Target: a DinB family protein from Candidatus Thorarchaeota.

Target sequence: MIGLVPSWFREKLIQAHENQRAHLHYVLKDLTNDELIKEVTNEEYSRSIAGLVMHIGTAETYWFHKANNSIGPPVIADTFDEVLSRINENTEKITKILKKCPEEQLRLIPPKDGGPSIAWAALRTSQHGIYHTGQIAKIRRMIGTSELPPDPENLWGKAVDSTLDVIRILIDER

Starting minibinder: GITDDELFEIFSMLRQIFDELYDVDLMKEFLDILEAAGDDSPAFQEMKARLRERIAELEAEEEEFQ

Here is the predicted structure of the unmutated complex.
Amino acid sequence: MIGLVPSWFREKLIQAHENQRAHLHYVLKDLTNDELIKEVTNEEYSRSIAGLVMHIGTAETYWFHKANNSIGPPVIADTFDEVLSRINENTEKITKILKKCPEEQLRLIPPKDGGPSIAWAALRTSQHGIYHTGQIAKIRRMIGTSELPPDPENLWGKAVDSTLDVIRILIDER
Amino acid sequence: GITDDELFEIFSMLRQIFDELYDVDLMKEFLDILEAAGDDSPAFQEMKARLRERIAELEAEEEEFQ
């Protein structure tokens, strides 16, 4: 019984990633190339929306590599179409890894002697993607050419909620 | 298990997310989870404090809007 996770946990990790991606694609919808590459001068941690999307994908390649489940090189590309192609490839690979991983890899094991578990990598990267997608929405509002319409499905809230269910297991195991 | 520093990092990113989120019910649900855990470590104390603060901010704004 020690170290076992609830039967729903695998699906919740997948759902957190998928919900994060739904929100990301929503905030990117209809942005022009000029908007994507525009550098925002007052951002202390971000230069452009395109840079943040590459950062989201690169963090995924980093953490899954650390979890011994490499999904490719850093997400760095010359065109935004290539960036999105790499993001979609990451989604496919991450989802496949989560569906197939053995139960011991579904325990939340942070990076230590042997590196993190798959579940920890998934939680960390989903949370990271949720955070930076919020930054993308903020930058889009700062550019000011168009505002995001109200989100009728509450995509950001759904993504956050999915990660809180996962974090609850971490809290309960402490 | 998870170290206090690793927990702090996870909660730190959640605090940043909640600063931009308006879903009070979600925040209250997470606050209930943290209260039930009964953990008095700095990471838990800071997370609970920020949630209480944020909930109060949003409820005050909602009251003024109505």

All structures and binding outcomes here are computational predictions, and none has been measured in an experiment.

## Variant 1

Leu14Gln and Gln16Val in the binder's first helix come with Phe30Leu in its second. By the model, binding is about as likely as for the starting design, which stays the incumbent. Gln14 keeps leucine's contacts with target Leu164 and Ile167 and adds hydrogen bonds to Gln127 and Thr163, while Val16 still meets target Tyr131. Phe30 covers target Leu164, Ile167 and Ile171, but the smaller Leu30 only grazes Leu164. Gains and losses may cancel.

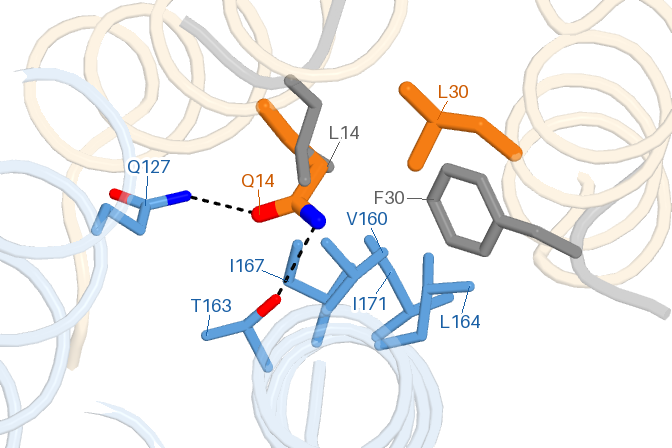
Leu14Gln and Phe30Leu near target Gln127, Thr163, Leu164 and Ile167, with old side chains gray, new ones orange and target residues blue. Here and below, any dashes link polar atoms that lie close in one sampled model; the description keeps to bonds found in a majority of the models.

## Variant 2

Met13Ile, in helix 1, leaves the predicted chance of binding essentially unchanged. The long, flexible methionine reaches target Gln127, His128 and Tyr131, whereas the shorter, branched isoleucine meets only Gln127. The extra reach appears dispensable here, though the replacement offers no advantage and is not kept.

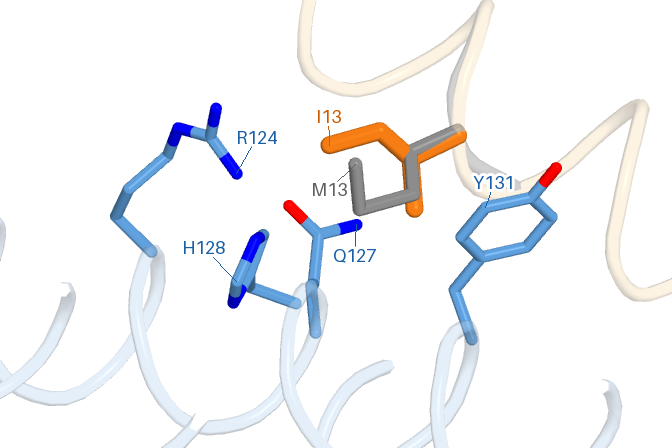
Met13Ile beside target Gln127, His128 and Tyr131.

## Variant 3

With Leu26Tyr in helix 2, the model finds binding neither more nor less likely. Tyrosine preserves leucine's contacts with target Val160 and Leu164, and hydrogen-bonds to Asp161 where leucine simply rests against it. The site seems to accept a larger ring without profiting from it. Leu26 stays.

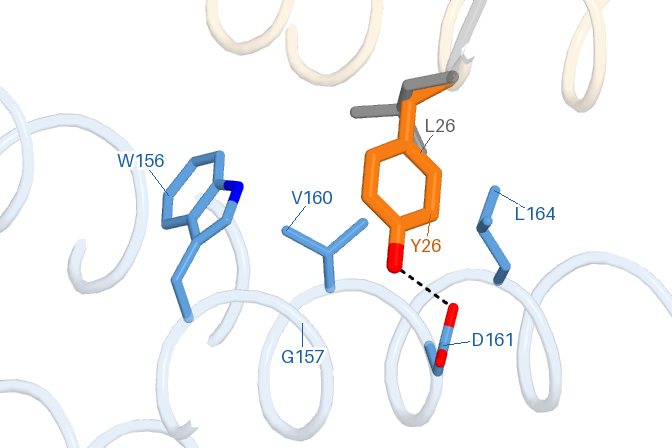
Leu26Tyr near target Val160, Asp161 and Leu164, with the old binder overlaid on the new pose.

## Variant 4

Leu21Pro, in the loop after helix 1, makes the design far less likely to bind, by the model. The incumbent's Leu21 lies against target Trp156 and Val160, but the variant has no reliable placement on the target. Proline restricts the backbone and lacks an amide hydrogen, so it may distort the turn as well as disturb this hydrophobic contact.

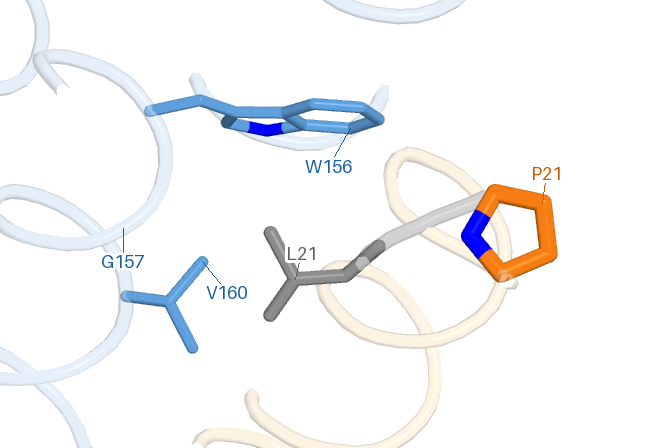
Leu21Pro overlaid on the incumbent's pose, near target Trp156 and Val160.

## Variant 5

Helix 1 takes Leu7Phe, and predicted binding becomes much less likely. Leu7 rests against target Arg174, whose side chain has a nonpolar stretch below its charged tip. The variant's position is too uncertain to assign new contacts. One possibility is that the rigid ring does not fit the space leucine occupies.

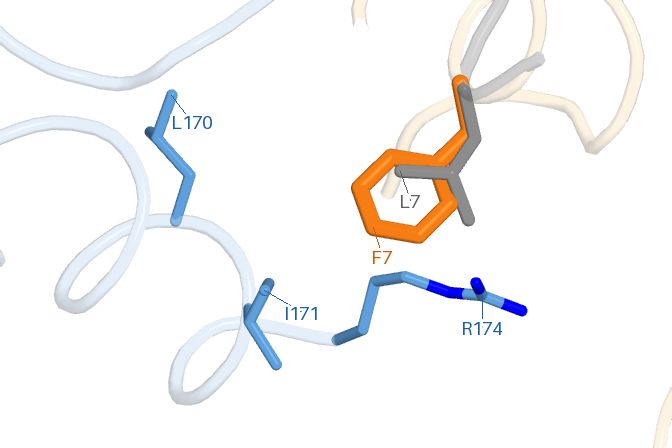
Leu7Phe beside target Leu170, Ile171 and Arg174.

## Variant 6

Ile17Leu in helix 1 joins Leu26Gly and Leu34Met in helix 2. The model rates this combination far less likely to bind and settles on no dependable complex. In the incumbent, Ile17 contacts target Gln127, Ile130 and Tyr131, Leu26 covers target Val160, Asp161 and Leu164, and Leu34 just brushes target Ile171. Glycine removes a packing side chain and tends to loosen helices, making it a plausible cause, but its effect is not isolated.

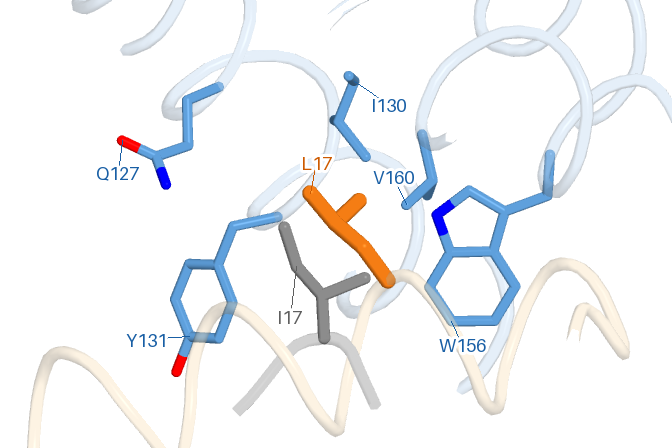
Ile17Leu overlaid on the incumbent's pose, near target Gln127, Ile130 and Tyr131.

## Variant 7

The loop replacements Ile2Arg and Asp23Phe accompany Leu26Pro in helix 2. Binding is less likely, by the model. The incumbent's Ile2 touches target Leu170, its Asp23 hydrogen-bonds to target Asn154, and its Leu26 covers the patch around target Val160. The variant cannot be placed with confidence. Added charge, a lost hydrogen-bonding group or proline within a helix could each contribute.

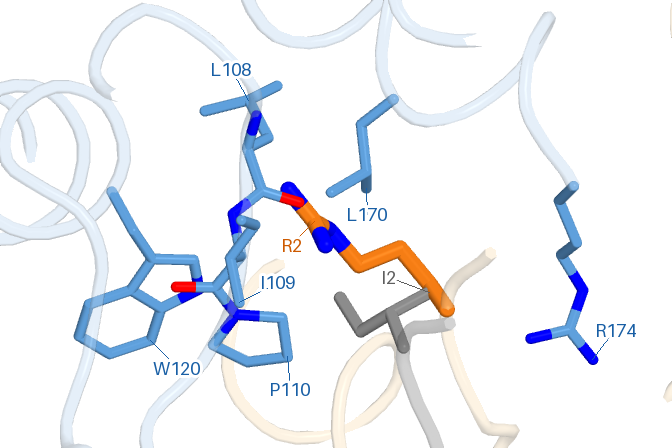
Ile2Arg overlaid on the incumbent's pose, near target Trp120, Leu170 and Arg174.

## Variant 8

Leu21Ala, in the loop after helix 1, is about as likely to bind as the incumbent, by the model, and is not adopted. Alanine still touches target Trp156 but falls short of Val160. Since a small side chain is tolerated, the result for Leu21Pro probably reflects proline's backbone constraints more than the loss of leucine's bulk.

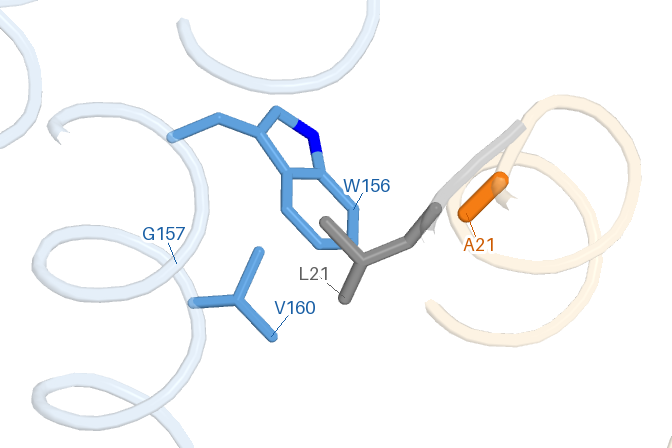
Leu21Ala beside target Trp156 and Val160.

## Variant 9

Thr3Ser in the N-terminal loop comes with Leu7Gly and Phe18Val in helix 1. The modeled likelihood of binding falls sharply, and no trustworthy arrangement emerges. In the incumbent, Thr3 skims target Arg174, Leu7 lies against it, and Phe18 covers target Val160 and Leu164. Shrinking hydrophobic side chains toward both ends of the helix may remove too much support, although the individual effects are unknown.

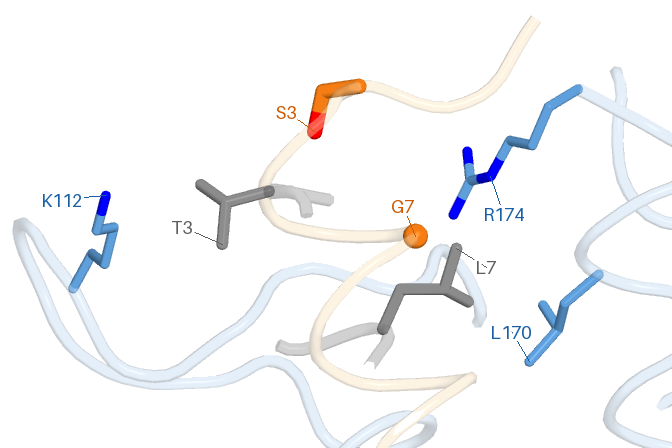
Leu7Gly and Thr3Ser near target Lys112, Leu170 and Arg174.

## Variant 10

Glu6Gln, early in helix 1, is far more likely to bind, by the model, and becomes the incumbent. Glu6 leans on target Pro110. Gln6 instead hydrogen-bonds to the backbone of target Gly115 and lies against target Trp120, to which its own backbone also hydrogen-bonds. Binder Ile2 gains contact with Trp120, and binder Ile10 with target Arg124 and Gln127.

Glutamine is about the size of glutamate, but it is neutral and its side chain can donate hydrogen bonds. It is probably easier to bury here, letting this end of the helix sit more snugly.

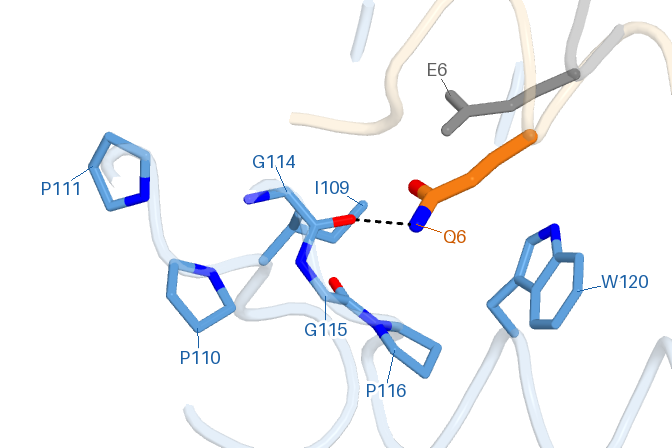
Glu6Gln among target Pro110, Gly115 and Trp120.

## Variant 11

Phe8Ser and Leu14Gln in helix 1 are combined with Tyr22Lys in the following loop. The model judges binding more likely, and all three carry forward. Leu14's contact with target Leu164 gives way to a hydrogen bond from Gln14 to target Gln127. Binder positions 8 and 22 have no consistent target contact before or after.

The new bond may help, as may exchanging aromatic residues for polar ones outside the interface. None can take sole credit, especially as Leu14Gln also appears in the neutral first variant.

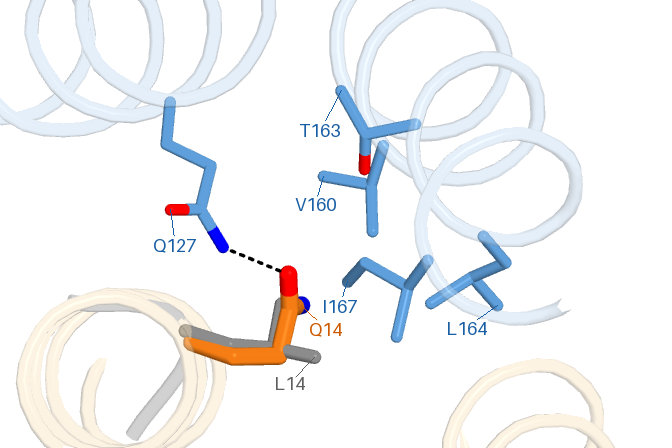
Leu14Gln near target Gln127, Thr163 and Leu164.

## Variant 12

Gly1Pro, at the binder's N-terminus, makes no appreciable difference to predicted binding. Glycine forms a backbone-to-backbone hydrogen bond with target Arg107, while proline makes only glancing contact with target Ile109 and Glu173. That terminal bond seems to matter little. The incumbent keeps Gly1.

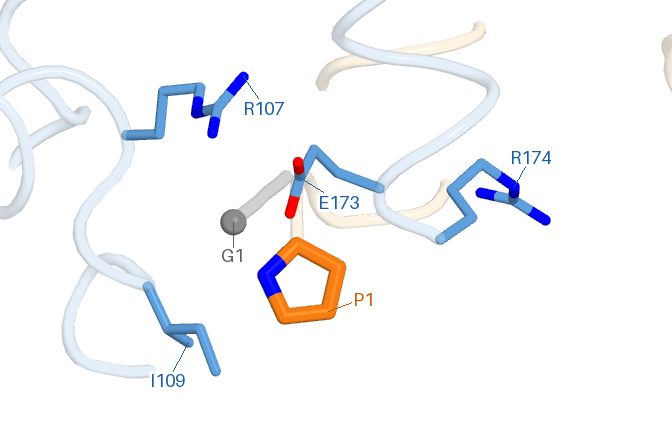
Gly1Pro near target Arg107, Ile109 and Glu173.

## Variant 13

Glu29Lys reverses a charge in helix 2. By the model, this variant is more likely to bind, and it takes over as incumbent. Glu29 forms a salt bridge with target Arg168 but sits close to the negative Asp161 and Asp165. Lys29 pairs with both aspartates and retains the contact with target Leu164.

Turning repulsion into attraction probably explains the gain, which comes despite the loss of the Arg168 bridge and another between binder Glu9 and target Arg124.

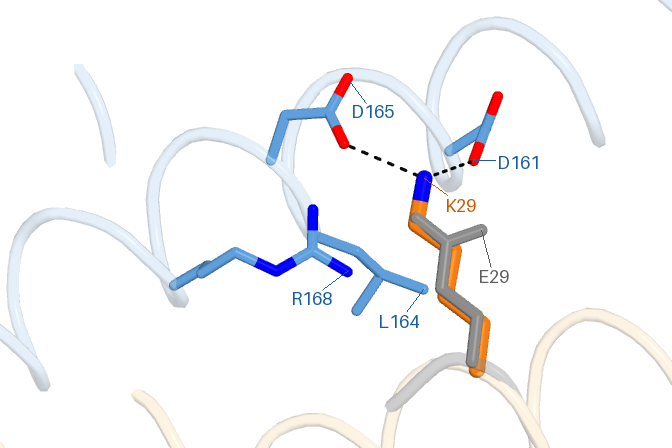
Glu29Lys beside target Asp161, Leu164, Asp165 and Arg168.

## Variant 14

With Gln14Trp in the middle of helix 1, the design is predicted to be much less likely to bind. Tryptophan keeps a hydrogen bond to target Gln127 and contact with Leu164, and adds packing against Gln127 and Ile167. However, binder Ile10 loses its contact with target Arg124 and its backbone hydrogen bond to Gln127, and binder Ile2 leaves target Trp120. The bulky ring may gain its local contacts by displacing the rest of the helix.

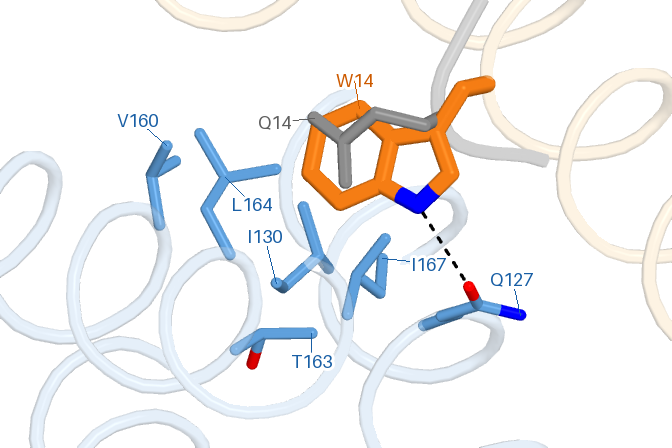
Gln14Trp among target Gln127, Leu164 and Ile167.

## Variant 15

This variant carries Thr3Asn in the N-terminal loop, Met13Ser in helix 1 and Ile33Met in helix 2. It is less likely to bind, according to the model. Binder position 3 remains marginal, and Met33 adds target Ile167 to isoleucine's contacts with Leu164 and Arg168. Ser13 hydrogen-bonds to target Arg124 but gives up His128 and Tyr131, while binder Ile10 loses packing against Arg124 and Gln127.

Thinner packing along helix 1 may be responsible. Met13Ile sheds the same His128 and Tyr131 contacts without penalty, so that loss alone is an unconvincing explanation.

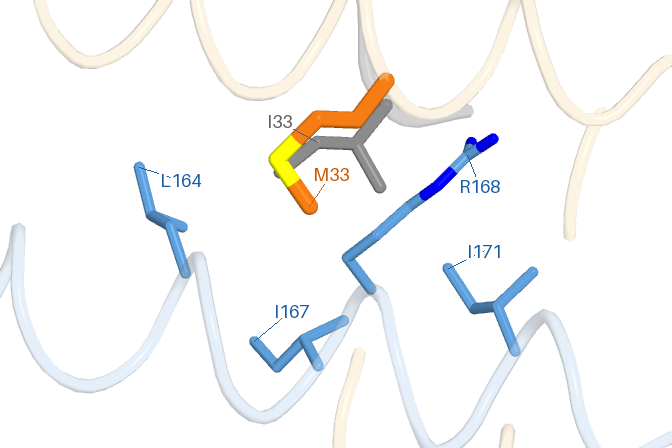
Ile33Met beside target Leu164, Ile167 and Arg168.

## Variant 16

Phe18Leu in helix 1, Leu21Val in the next loop and Ile33Tyr in helix 2 together make binding far less likely in the model. Leu18 scarcely reaches target Val160, which Phe18 lies against, and Val21 keeps target Trp156 but loses Val160. Tyr33 meets target Leu164 and Arg168, as isoleucine does. Because Leu21Ala is tolerated, suspicion falls more on the lost ring at 18 or the added bulk at 33, though neither is tested alone.

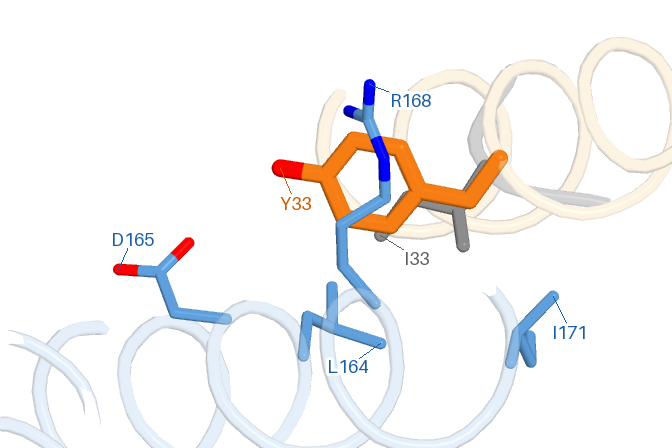
Ile33Tyr beside target Leu164 and Arg168.

## Variant 17

Phe44Tyr, in helix 3, leaves the modeled likelihood of binding level, so Phe44 stays. Either ring rests on target Ile171, and the added hydroxyl finds no target partner. A salt bridge between binder Asp39 and target Arg174 disappears at no evident cost.

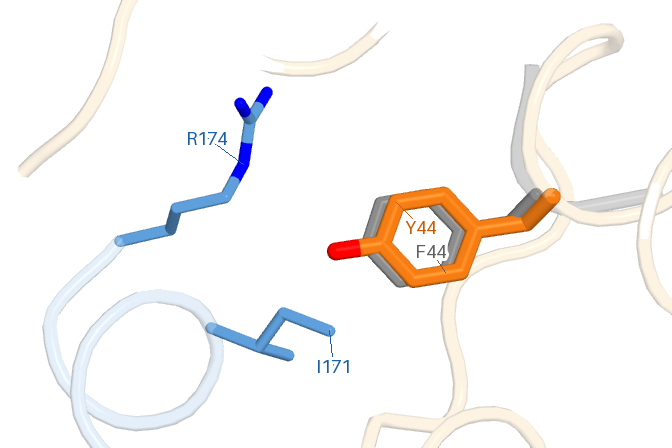
Phe44Tyr near target Ile171 and Arg174.

## Variant 18

For Gln16Met in helix 1, the model sees no real change in the chance of binding. Both side chains lie against target Tyr131, and the other contacts hold steady. This position seems indifferent to the choice between a polar and a nonpolar chain of similar length. Gln16 is retained.

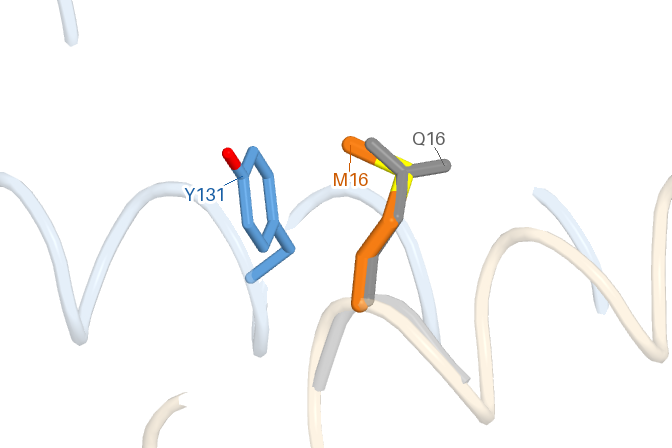
Gln16Met beside target Tyr131.

## Variant 19

Ile2Phe, in the N-terminal loop, comes out on a par with the incumbent in predicted binding and is not kept. Isoleucine touches target Trp120 and Arg174, whereas phenylalanine touches Trp120, Leu123 and Leu170. The contacts do not explain why the broader hydrophobic coverage brings no benefit.

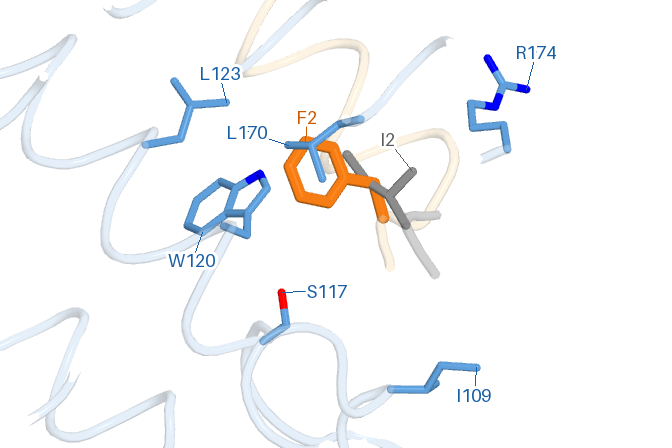
Ile2Phe among target Trp120, Leu123, Leu170 and Arg174.

## The final design

The best design overall is variant 13, which carries Glu6Gln, Phe8Ser, Leu14Gln, Tyr22Lys and Glu29Lys. By the model, it is far more likely to bind than the starting design, and its interface is predicted with confidence.

Final sequence: GITDDQLSEIFSMQRQIFDELKDVDLMKKFLDILEAAGDDSPAFQEMKARLRERIAELEAEEEEFQ

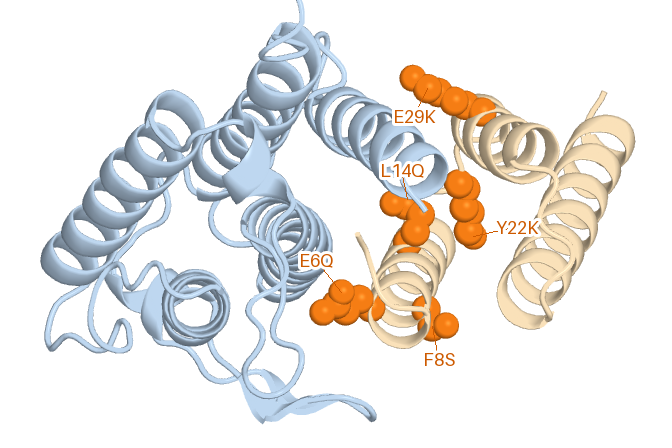
The whole final complex, with the target pale blue, the binder pale orange and side chains that differ from the start as orange spheres.

## What this target wants

The predictions favor a hydrophobic face built mainly from two binder helices. On helix 1, Leu7 meets target Arg174, Ile10 sits among target Trp120, Leu123, Arg124, Gln127 and Ile167, Ile17 reaches target Ile130 and Tyr131, and Phe18 covers target Val160. On helix 2, Leu26, Phe30 and Ile33 gather around target Leu164.

The clearest predicted gains come from polar residues matched to their surroundings: a neutral amide at binder position 6 beside target Trp120, and a positive side chain at 29 facing target Asp161 and Asp165. Glutamine at 14, bonded to target Gln127, is favored in combination with polar residues at 8 and 22. Binder positions 1, 2, 13, 16, 21, 26 and 44 each tolerate at least one alternative without improving.

The model argues against glutamate at binder positions 6 and 29, large aromatic rings at 7 and 14, and proline at 21. Combinations that put glycine or proline into the contacting helices, or shrink Phe18, also fare poorly. Extra contacts alone do not reliably raise the predicted chance of binding, and a side chain appears to help most when it suits the local charge and leaves its neighbors seated.